A tyrosine near the C-terminus, flanked by isoleucine and proline, marks this site on the target, a DUF3828 domain-containing protein from Bacteroidota. The binder is a helical, 87-residue miniprotein. Structures and binding outcomes here are all computed, and none is measured.

Target: MNRFLLLTALTCTISISAGAQKLTAEQAGIKKTFFDFLLFYKKNEKKFNSFKLYSGTGKEGNPPYRINWNTGVARYFDYLRKNVPYVGDAYIKAELQHFKDAENNFKLYPEEEIAMGFDFDRWAGGQESIEYTYGWYTSPKNIYQVKINGNKATLRIGSPQDEDVKNSEKFWAFVPFVKEKGKWKMADNIYPE

Starting binder: SLFEKVTGKTPEEADAAVQRLNEIATARFEEIKSSDLSKEEKQAAAQELIKDFYDALREAAGPEVASGFQLRFRMWKYELNGGDDSN

Modelled complex:
């Protein structure tokens, strides 16, 4: 075998060994959709953060806060529909509910300086930015479990563990999926476990 | 209420109050989850639990600590919709 064929074979072997998961083609497609979303968000982080989803109504942008339904939120949802093929109607419905929950909190706690529901990176799934978390979610050392039930699925991300460790201690994040018009799409934000 | 005042006045007292509140809320959530209530009734019960727990956390340890539970609240609502019912 010449050097080119060895490099090709090594590349294939490394890809299989480093990221090898016993996933069906459909399950691998779900995992790929998640990875593609993360990469898309990482590349477009400024755009995702450009939508003024809420505003302070007090002096200098202080509380009370309000949700910008007809401006920032509407533009964000339009952006998702037009530009982010990894999410769909279920994701937008979930985000709508998250914004409704935040609005209720803003009303209950009108002097609260923390914008509850917005004090973390909603797309990276926690307190750390996507620049840091991308490696966590996509590491070739991770294990991935995809469970499909009808038009719904769950992708779980975990680290290698001893076999006697409970499943909940093995996985540290999950992503819900739904099949929309024949395509698997994320149905909500990343959930820590 | 379910969360009779569990207020801390020092950092150590606040941490203890949060732990106790978390134990109470988690036990109540598991009761809701395992109950024979309808899905809609479970969602309503969980929403009320979340509100009361958040209020108690905010009073015991301040809004920053209470806000740290928001992702758990989203997970609870997801679980009640049969989100991870793959087995």
């Amino acid at each position: 075998m010449n050097r080119f064929l060895l490099l090709t074979a090594l590349t294939c072997t490394i890809s299989i060994s480093a990221g090898a998961q016993k996933l069906t083609a459909e399950q691998a497609g779900i995992k790929k959709t998640f990875f593609d979303f993360l990469l898309f968000y990482k590349k477009n982080e400024k755009k995702f953060n450009s939508f003024k989803l809420y505003s302070g109504t007090g002096k200098e942008g202080n509380p009370p806060y309000r949700i910008n339904w007809n401006t920032g939120v509407a533009r964000y949802f339009d952006y998702l529909r037009k530009n982010v093929p990894y999410v769909g109607d279920a994701y937008i419905k979930a985000e709508l509910q998250h914004f409704k929950d935040a609005e209720n909190n803003f009303k209950l706690y009108p002097e609260e300086e923390i914008a509850m529901g917005f004090d973390f990176d909603r797309w990276a799934g926690g307190q750390e930015s996507i620049e840091y978390t991308y490696g966590w979610y996509t590491s070739p050392k991770n294990i991935y479990q995809v469970k499909i039930n009808g038009n719904k699925a769950t992708l779980r991300i975990g680290s290698p563990q001893d076999e006697d460790v409970k499943n909940s201690e093995k996985f540290w994040a999950f992503v819900p999926f739904v099949k929309e018009k024949g395509k698997w799409k994320m149905a909500d934000n990343i959930y820590p476990e | 209420s379910l969360f009779e005042k569990v207020t801390g006045k020092t950092p150590e007292e606040a941490d203890a109050a949060v732990q106790r509140l978390n134990e109470i809320a988690t036990a109540r959530f598991e009761e809701i989850k395992s109950s024979d209530l309808s899905k809609e009734e479970k969602q309503a019960a969980a929403q009320e639990l979340i509100k009361d727990f958040y209020d108690a956390l905010r009073e015991a340890a301040g809004p920053e600590v209470a806000s740290g539970f928001q992702l758990r609240f989203r997970m609870w609502k997801y679980e009640l919709n049969g989100g991870d019912d793959s087995n």

Each variant changes the template, the best binder so far. The first template is the starting binder, which has no reliable modelled placement on the target.

## Variant 1

Is the Y54->W/P63->E/E64->D version predicted to bind better than the template? No, worse. Enlarging a helix 2 ring and altering early helix 3 leaves the placement uncertain, so contacts offer no explanation.

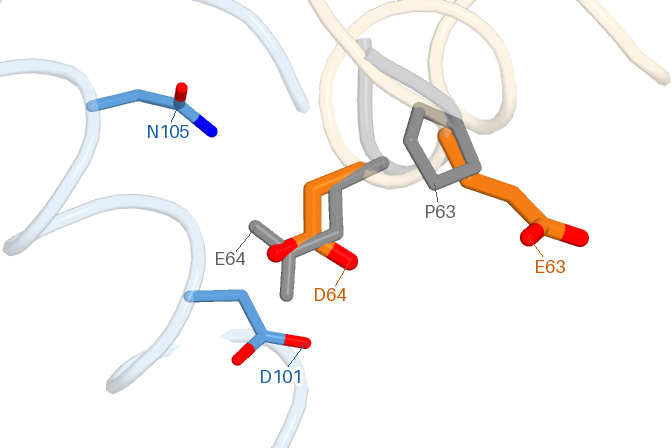
P63->E/E64->D near target D101 and N105, with the old binder overlaid on the new pose; old side chains are gray, new ones orange and target residues blue. Here and below, any dashes link polar atoms that lie close in one sampled model; the text counts only contacts that most of the models share.

## Variant 2

Does R74->K/Y78->F/N87->R enhance predicted binding? No, it diminishes it. Helix 3 loses a guanidinium group and a hydroxyl while the tail gains a positive side chain, but no dependable pose emerges.

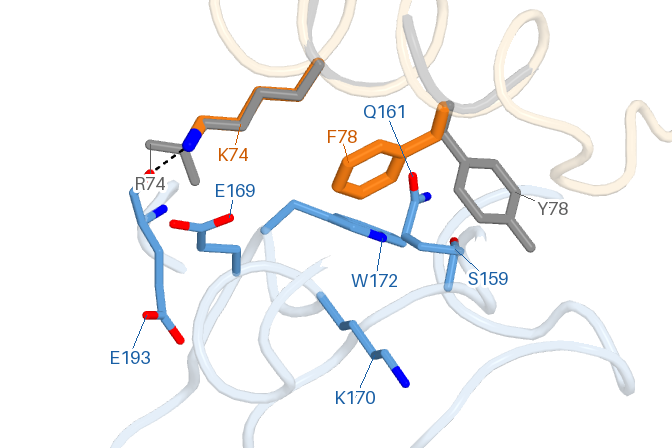
R74->K/Y78->F near target W172 and E193, with the old binder overlaid on the new pose.

## Variant 3

What is the predicted verdict on Y54->F/E64->Q/L71->I: tighter, looser or the same? Looser. These conservative changes in helices 2 and 3 leave the docking unresolved.

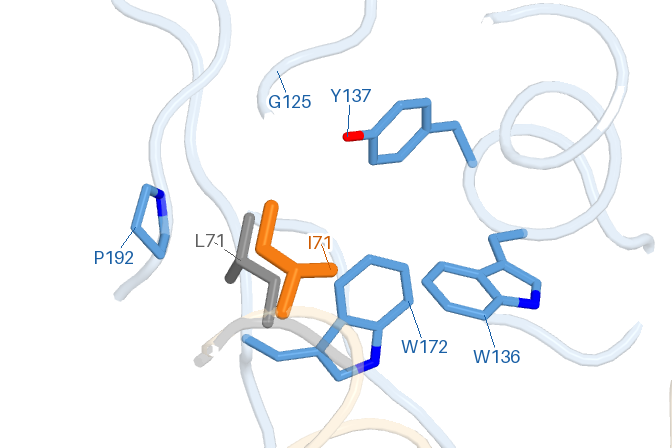
L71->I near target W136, Y137 and P192, with the old binder overlaid on the new pose.

## Variant 4

Should R58->T/L71->I/N87->D make a better binder? No, a poorer one is predicted. Helix 2 loses a positive charge, helix 3 gains a beta-branched residue and the tail becomes more acidic, again without trustworthy contacts.

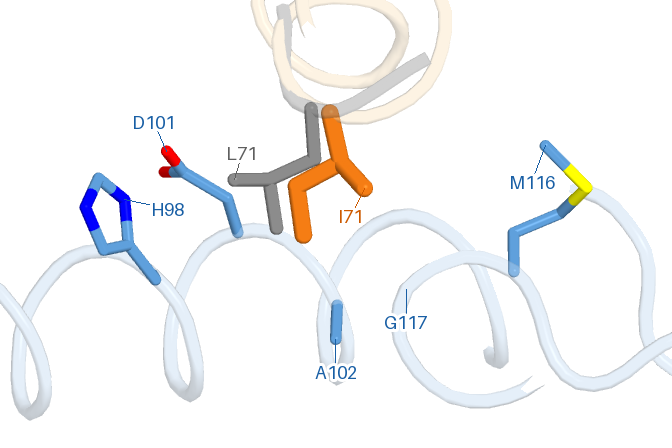
L71->I near target H98 and M116, with the old binder overlaid on the new pose.

## Variant 5

Is modelled binding enhanced by M75->W/K77->H/G83->T? No, diminished. Rings enter helix 3 and the tail loses a flexible glycine, but an uncertain placement hides the cause.

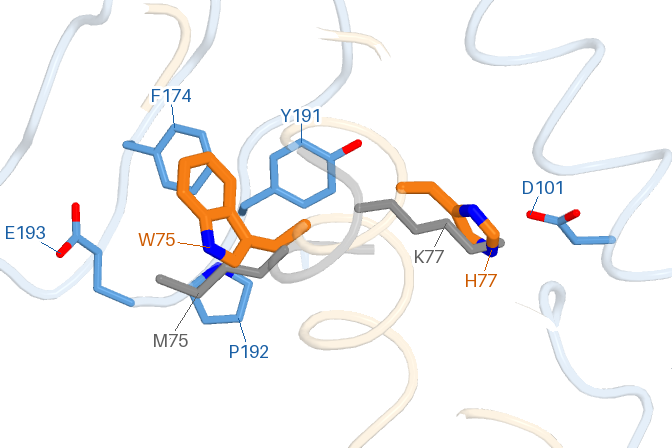
M75->W/K77->H near target D101, F174 and Y191.

## Variant 6

With R58->K/D85->T/S86->G, is predicted binding tighter, looser or unchanged? Far tighter, and this becomes the template. A defined interface appears, with K58 in helix 2 forming a salt bridge to target E112. In the tail, T85 rests against target F174, and the G86 backbone hydrogen-bonds to target K147 and R156.

Threonine plausibly suits an aromatic neighbour better than aspartate, and glycine may let the backbone turn toward its partners. No change is tested alone, so none takes sole credit.

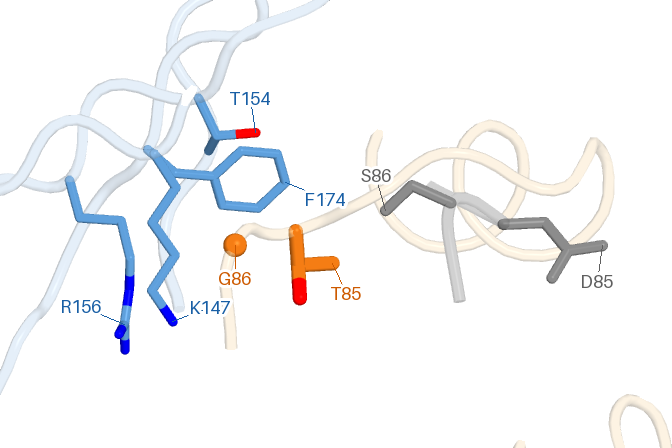
D85->T/S86->G near target K147, R156 and F174, with the old binder overlaid on the new pose.

## Variant 7

Is the Y54->W/R72->M/G86->R version expected to outdo the template? No, it is poorer. W54 keeps contact with target I114 and M116 but trades a hydrogen bond to D119 for one to E112. Position 72 in helix 3 stays peripheral. R86 gains a salt bridge to target E193, but loses glycine's backbone bonds and brings positive charge beside target R156, a likely cost.

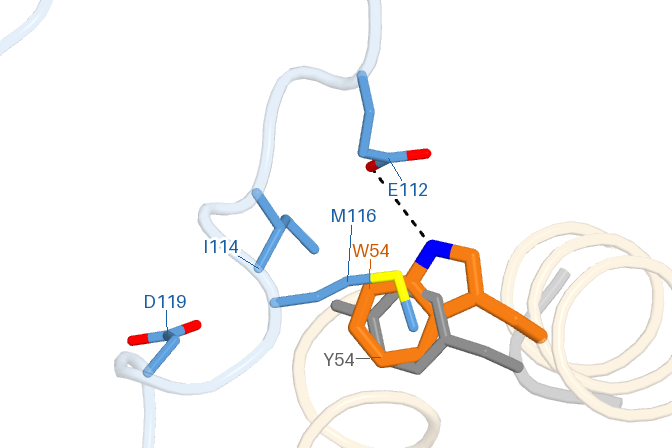
Y54->W near target E112, I114, M116 and D119.

## Variant 8

Does K58->L/E64->V/Q70->D enhance computed binding? No, it diminishes it greatly, and the defined pose is lost. Leucine cannot keep the salt bridge to target E112. Q70 in helix 3 hydrogen-bonds to target D119 in the template, and an aspartate there may be repelled. E64 only grazes target Q127, so its part is unclear.

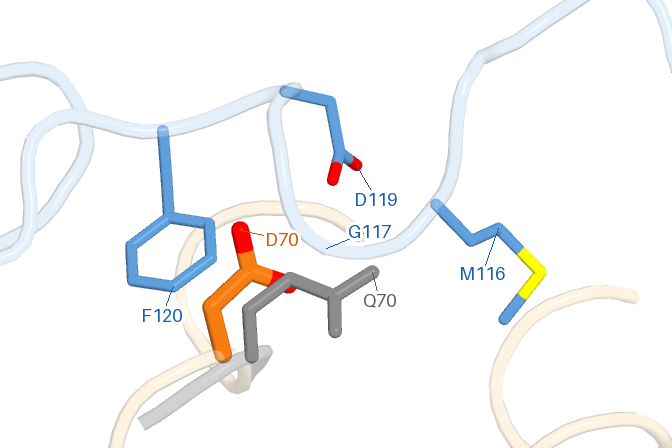
Q70->D near target D119 and F120, with the variant overlaid on the earlier pose.

## Variant 9

What is the predicted verdict on D15->E/R20->E/M75->K? Tighter, and all three carry forward. The helix 1 positions make no lasting target contact. In helix 3, K75 keeps methionine's contacts with target F174 and Y191 and adds a hydrogen bond to the target's P192 backbone. Lysine's greasy stem and polar tip seem to suit this spot, though its effect is not isolated.

Elsewhere, binder Y54 and D55 engage target Y109 and binder P63 meets I114, while binder Q47 and K51 lose contacts.

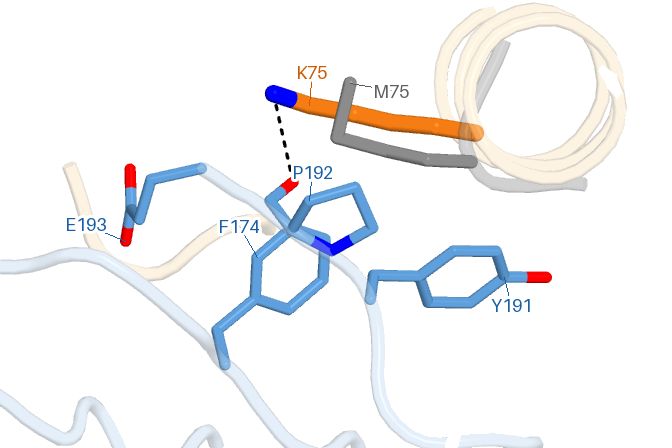
M75->K near target F174, Y191 and P192.

## Variant 10

Is L71->T/R74->L/G86->D predicted to be the better binder? No, it is much poorer. In helix 3, the smaller T71 retains target F120 but loses G125 and P192. L74 avoids the like charge of target R122 but gives up a hydrogen bond to N189. D86 loses the backbone bond to target R156, so even an opposite charge seems a poor substitute for glycine.

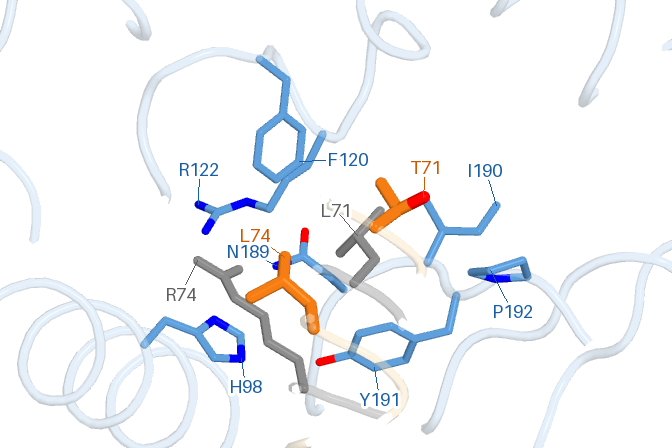
L71->T/R74->L near target F120, R122, N189 and P192.

## Variant 11

Is predicted binding enhanced by Y78->H/D84->W/N87->Q? No, diminished, and the pose shifts. Y78 in helix 3 lies against target F174, P176 and Y191, whereas histidine only brushes Y191. In the tail, W84 reaches F174 and P176 but loses the backbone bond to target T154, and Q87 loosens contact with target R156. The new bulk apparently fails to offset these losses.

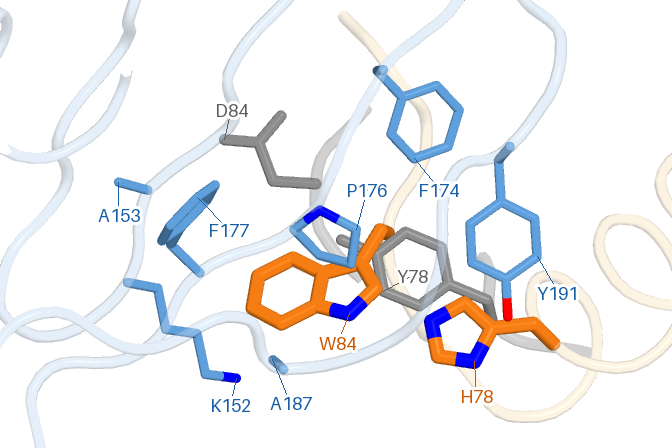
Y78->H/D84->W near target F174, P176 and Y191.

## Variant 12

Does K58->E/Q70->N/D84->E model as tighter, looser or the same? Far looser, with a shifted pose. K58 only skims target E112 in this template, but glutamate brings a like charge close, probably causing repulsion. N70 trades target M116 for F120 and a hydrogen bond to D119. E84 loses the backbone bond to target T154.

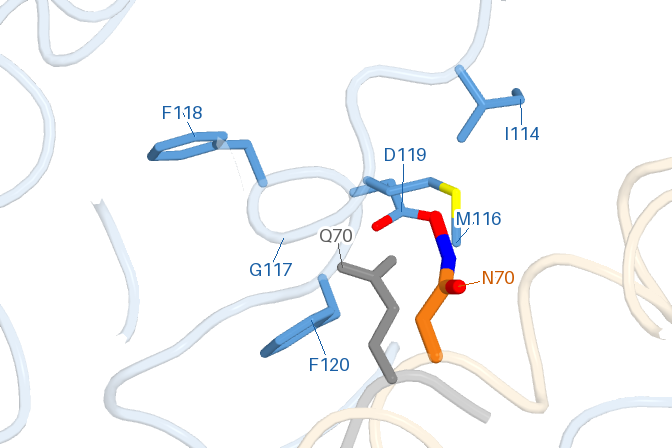
Q70->N near target M116, D119 and F120.

## Variant 13

Would D55->S/E64->R/Q70->N give a better binder? No, a far poorer one is predicted. S55 in helix 2 loses the hydrogen bond and contact with target Y109, R64 leaves target I114, and N70 again exchanges M116 for D119 and F120. New hydrogen bonds, including one from binder R74 to target H98, apparently do not compensate.

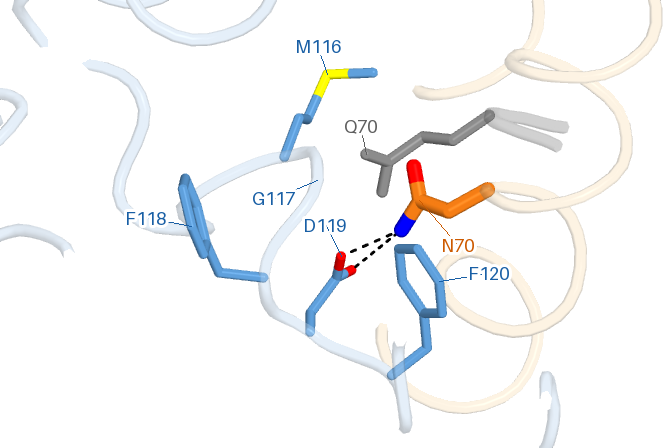
Q70->N near target M116, G117, D119 and F120.

## Variant 14

Does K51->S/Y78->S/G86->Q enhance modelled binding? No, it falls sharply, and the placement becomes unreliable. K51 in helix 2 hardly reaches target Y109. Likelier causes are losing the ring that covers target F174, P176 and Y191, and the glycine whose backbone meets R156.

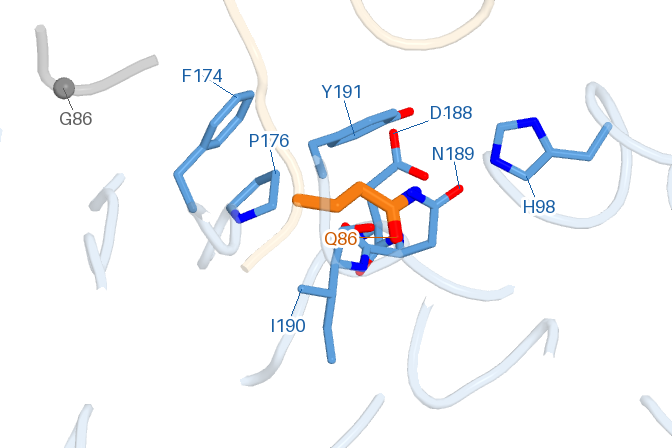
G86->Q near target F174, P176 and Y191, with the variant overlaid on the earlier pose.

## Variant 15

What is the computed verdict on E64->V/S67->A/Y78->S? Far looser, with no dependable pose. Helix 3 gives up its ring at 78, the glutamate lying against target I114 and the serine hydroxyl that can bond to target D119. Any of these could contribute.

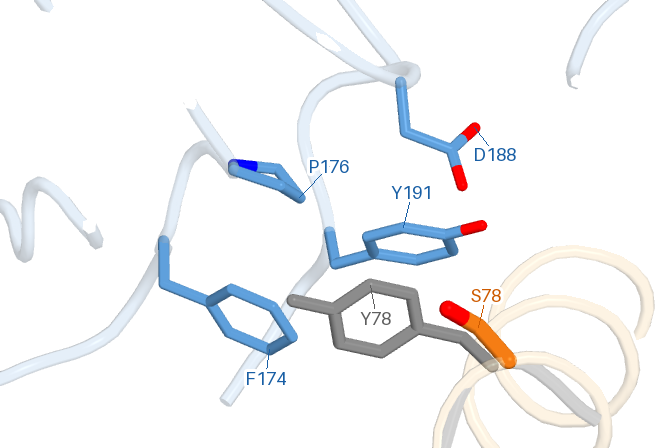
Y78->S near target F174, P176 and Y191, with the variant overlaid on the earlier pose.

## Variant 16

Is the A46->V/Y78->F/T85->E version predicted to beat the template? No, it is much poorer. Position 46 in helix 2 stays clear of the target, and F78 keeps tyrosine's contacts. E85 leaves target F174, while binder D84 and G86 lose their backbone bonds to target T154 and R156. This points to a dislodged tail, though the missing hydroxyl at 78 may also matter.

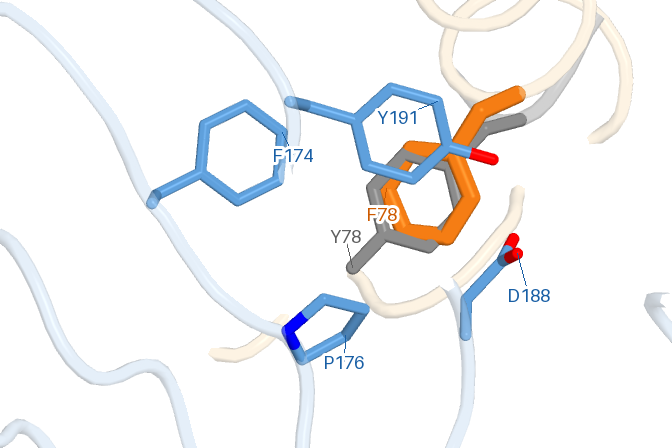
Y78->F near target F174, P176 and Y191.

## Variant 17

Is predicted binding enhanced by E4->P/E59->A/R72->I? Yes, enhanced, and the changes are kept. Position 4 in a loop and 59 in helix 2 make no lasting target contact. Unlike arginine, I72 settles against target P192. Binder L71 also gains target N189 and Y191, and binder R74 bonds to the target's G117 backbone. Snugger nonpolar contact is a plausible cause, though the distant changes may contribute.

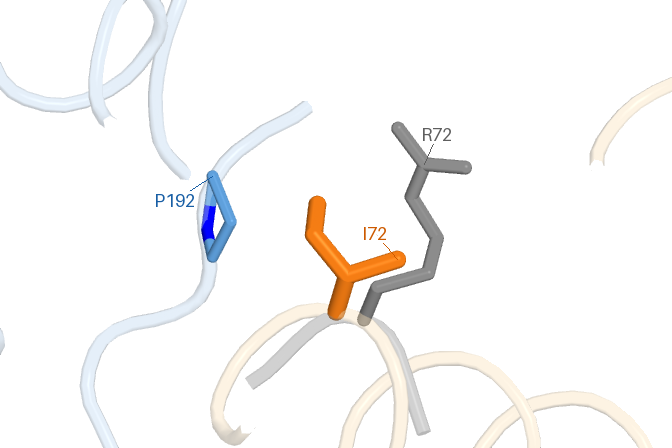
R72->I near target P192.

## What this target wants

The best design combines variants 6, 9 and 17, and is predicted to bind far better than the starting binder.

Final binder: SLFPKVTGKTPEEAEAAVQELNEIATARFEEIKSSDLSKEEKQAAAQELIKDFYDALKAAAGPEVASGFQLIFRKWKYELNGGDTGN

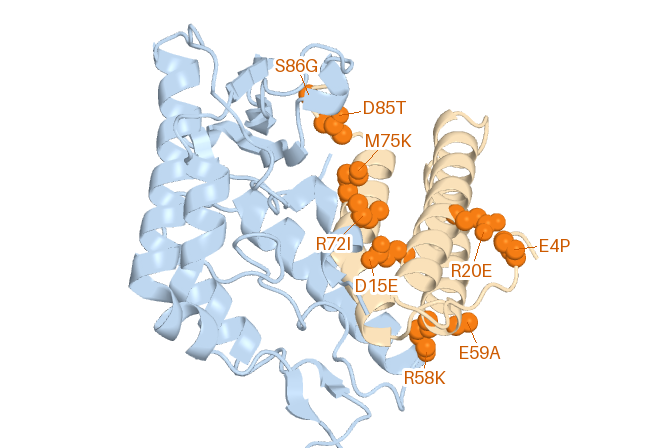
The final complex, with the target pale blue, the binder pale orange and side chains that differ from the start as orange spheres.

Because changes come in groups, individual preferences are inferences. On helix 3, the predictions favor nonpolar surface against target F120, F174, P176, Y191 and P192, supplied by binder L71, I72, Y78 and the stem of K75. Long basic residues add polar links: K75 to the target's P192 backbone, R74 to its G117 backbone and N189, and K77 to its D101. Binder P63, E64 and S67 cover target I114, with S67 also bonding to D119, while Q70 spans target M116 and F120.

On helix 2, they favor Y54 against target Y109 and M116, D55 hydrogen-bonded to Y109, and lysine at 58 facing E112. In the tail, they favor threonine at 85 against target F174, with aspartate at 84 and glycine at 86 offering backbone bonds to target T154, K147 and R156.

The predictions disfavor variants that put acids at binder positions 58, 70 or 85, shorten Q70, shrink L71 or Y78, or add a side chain at 86.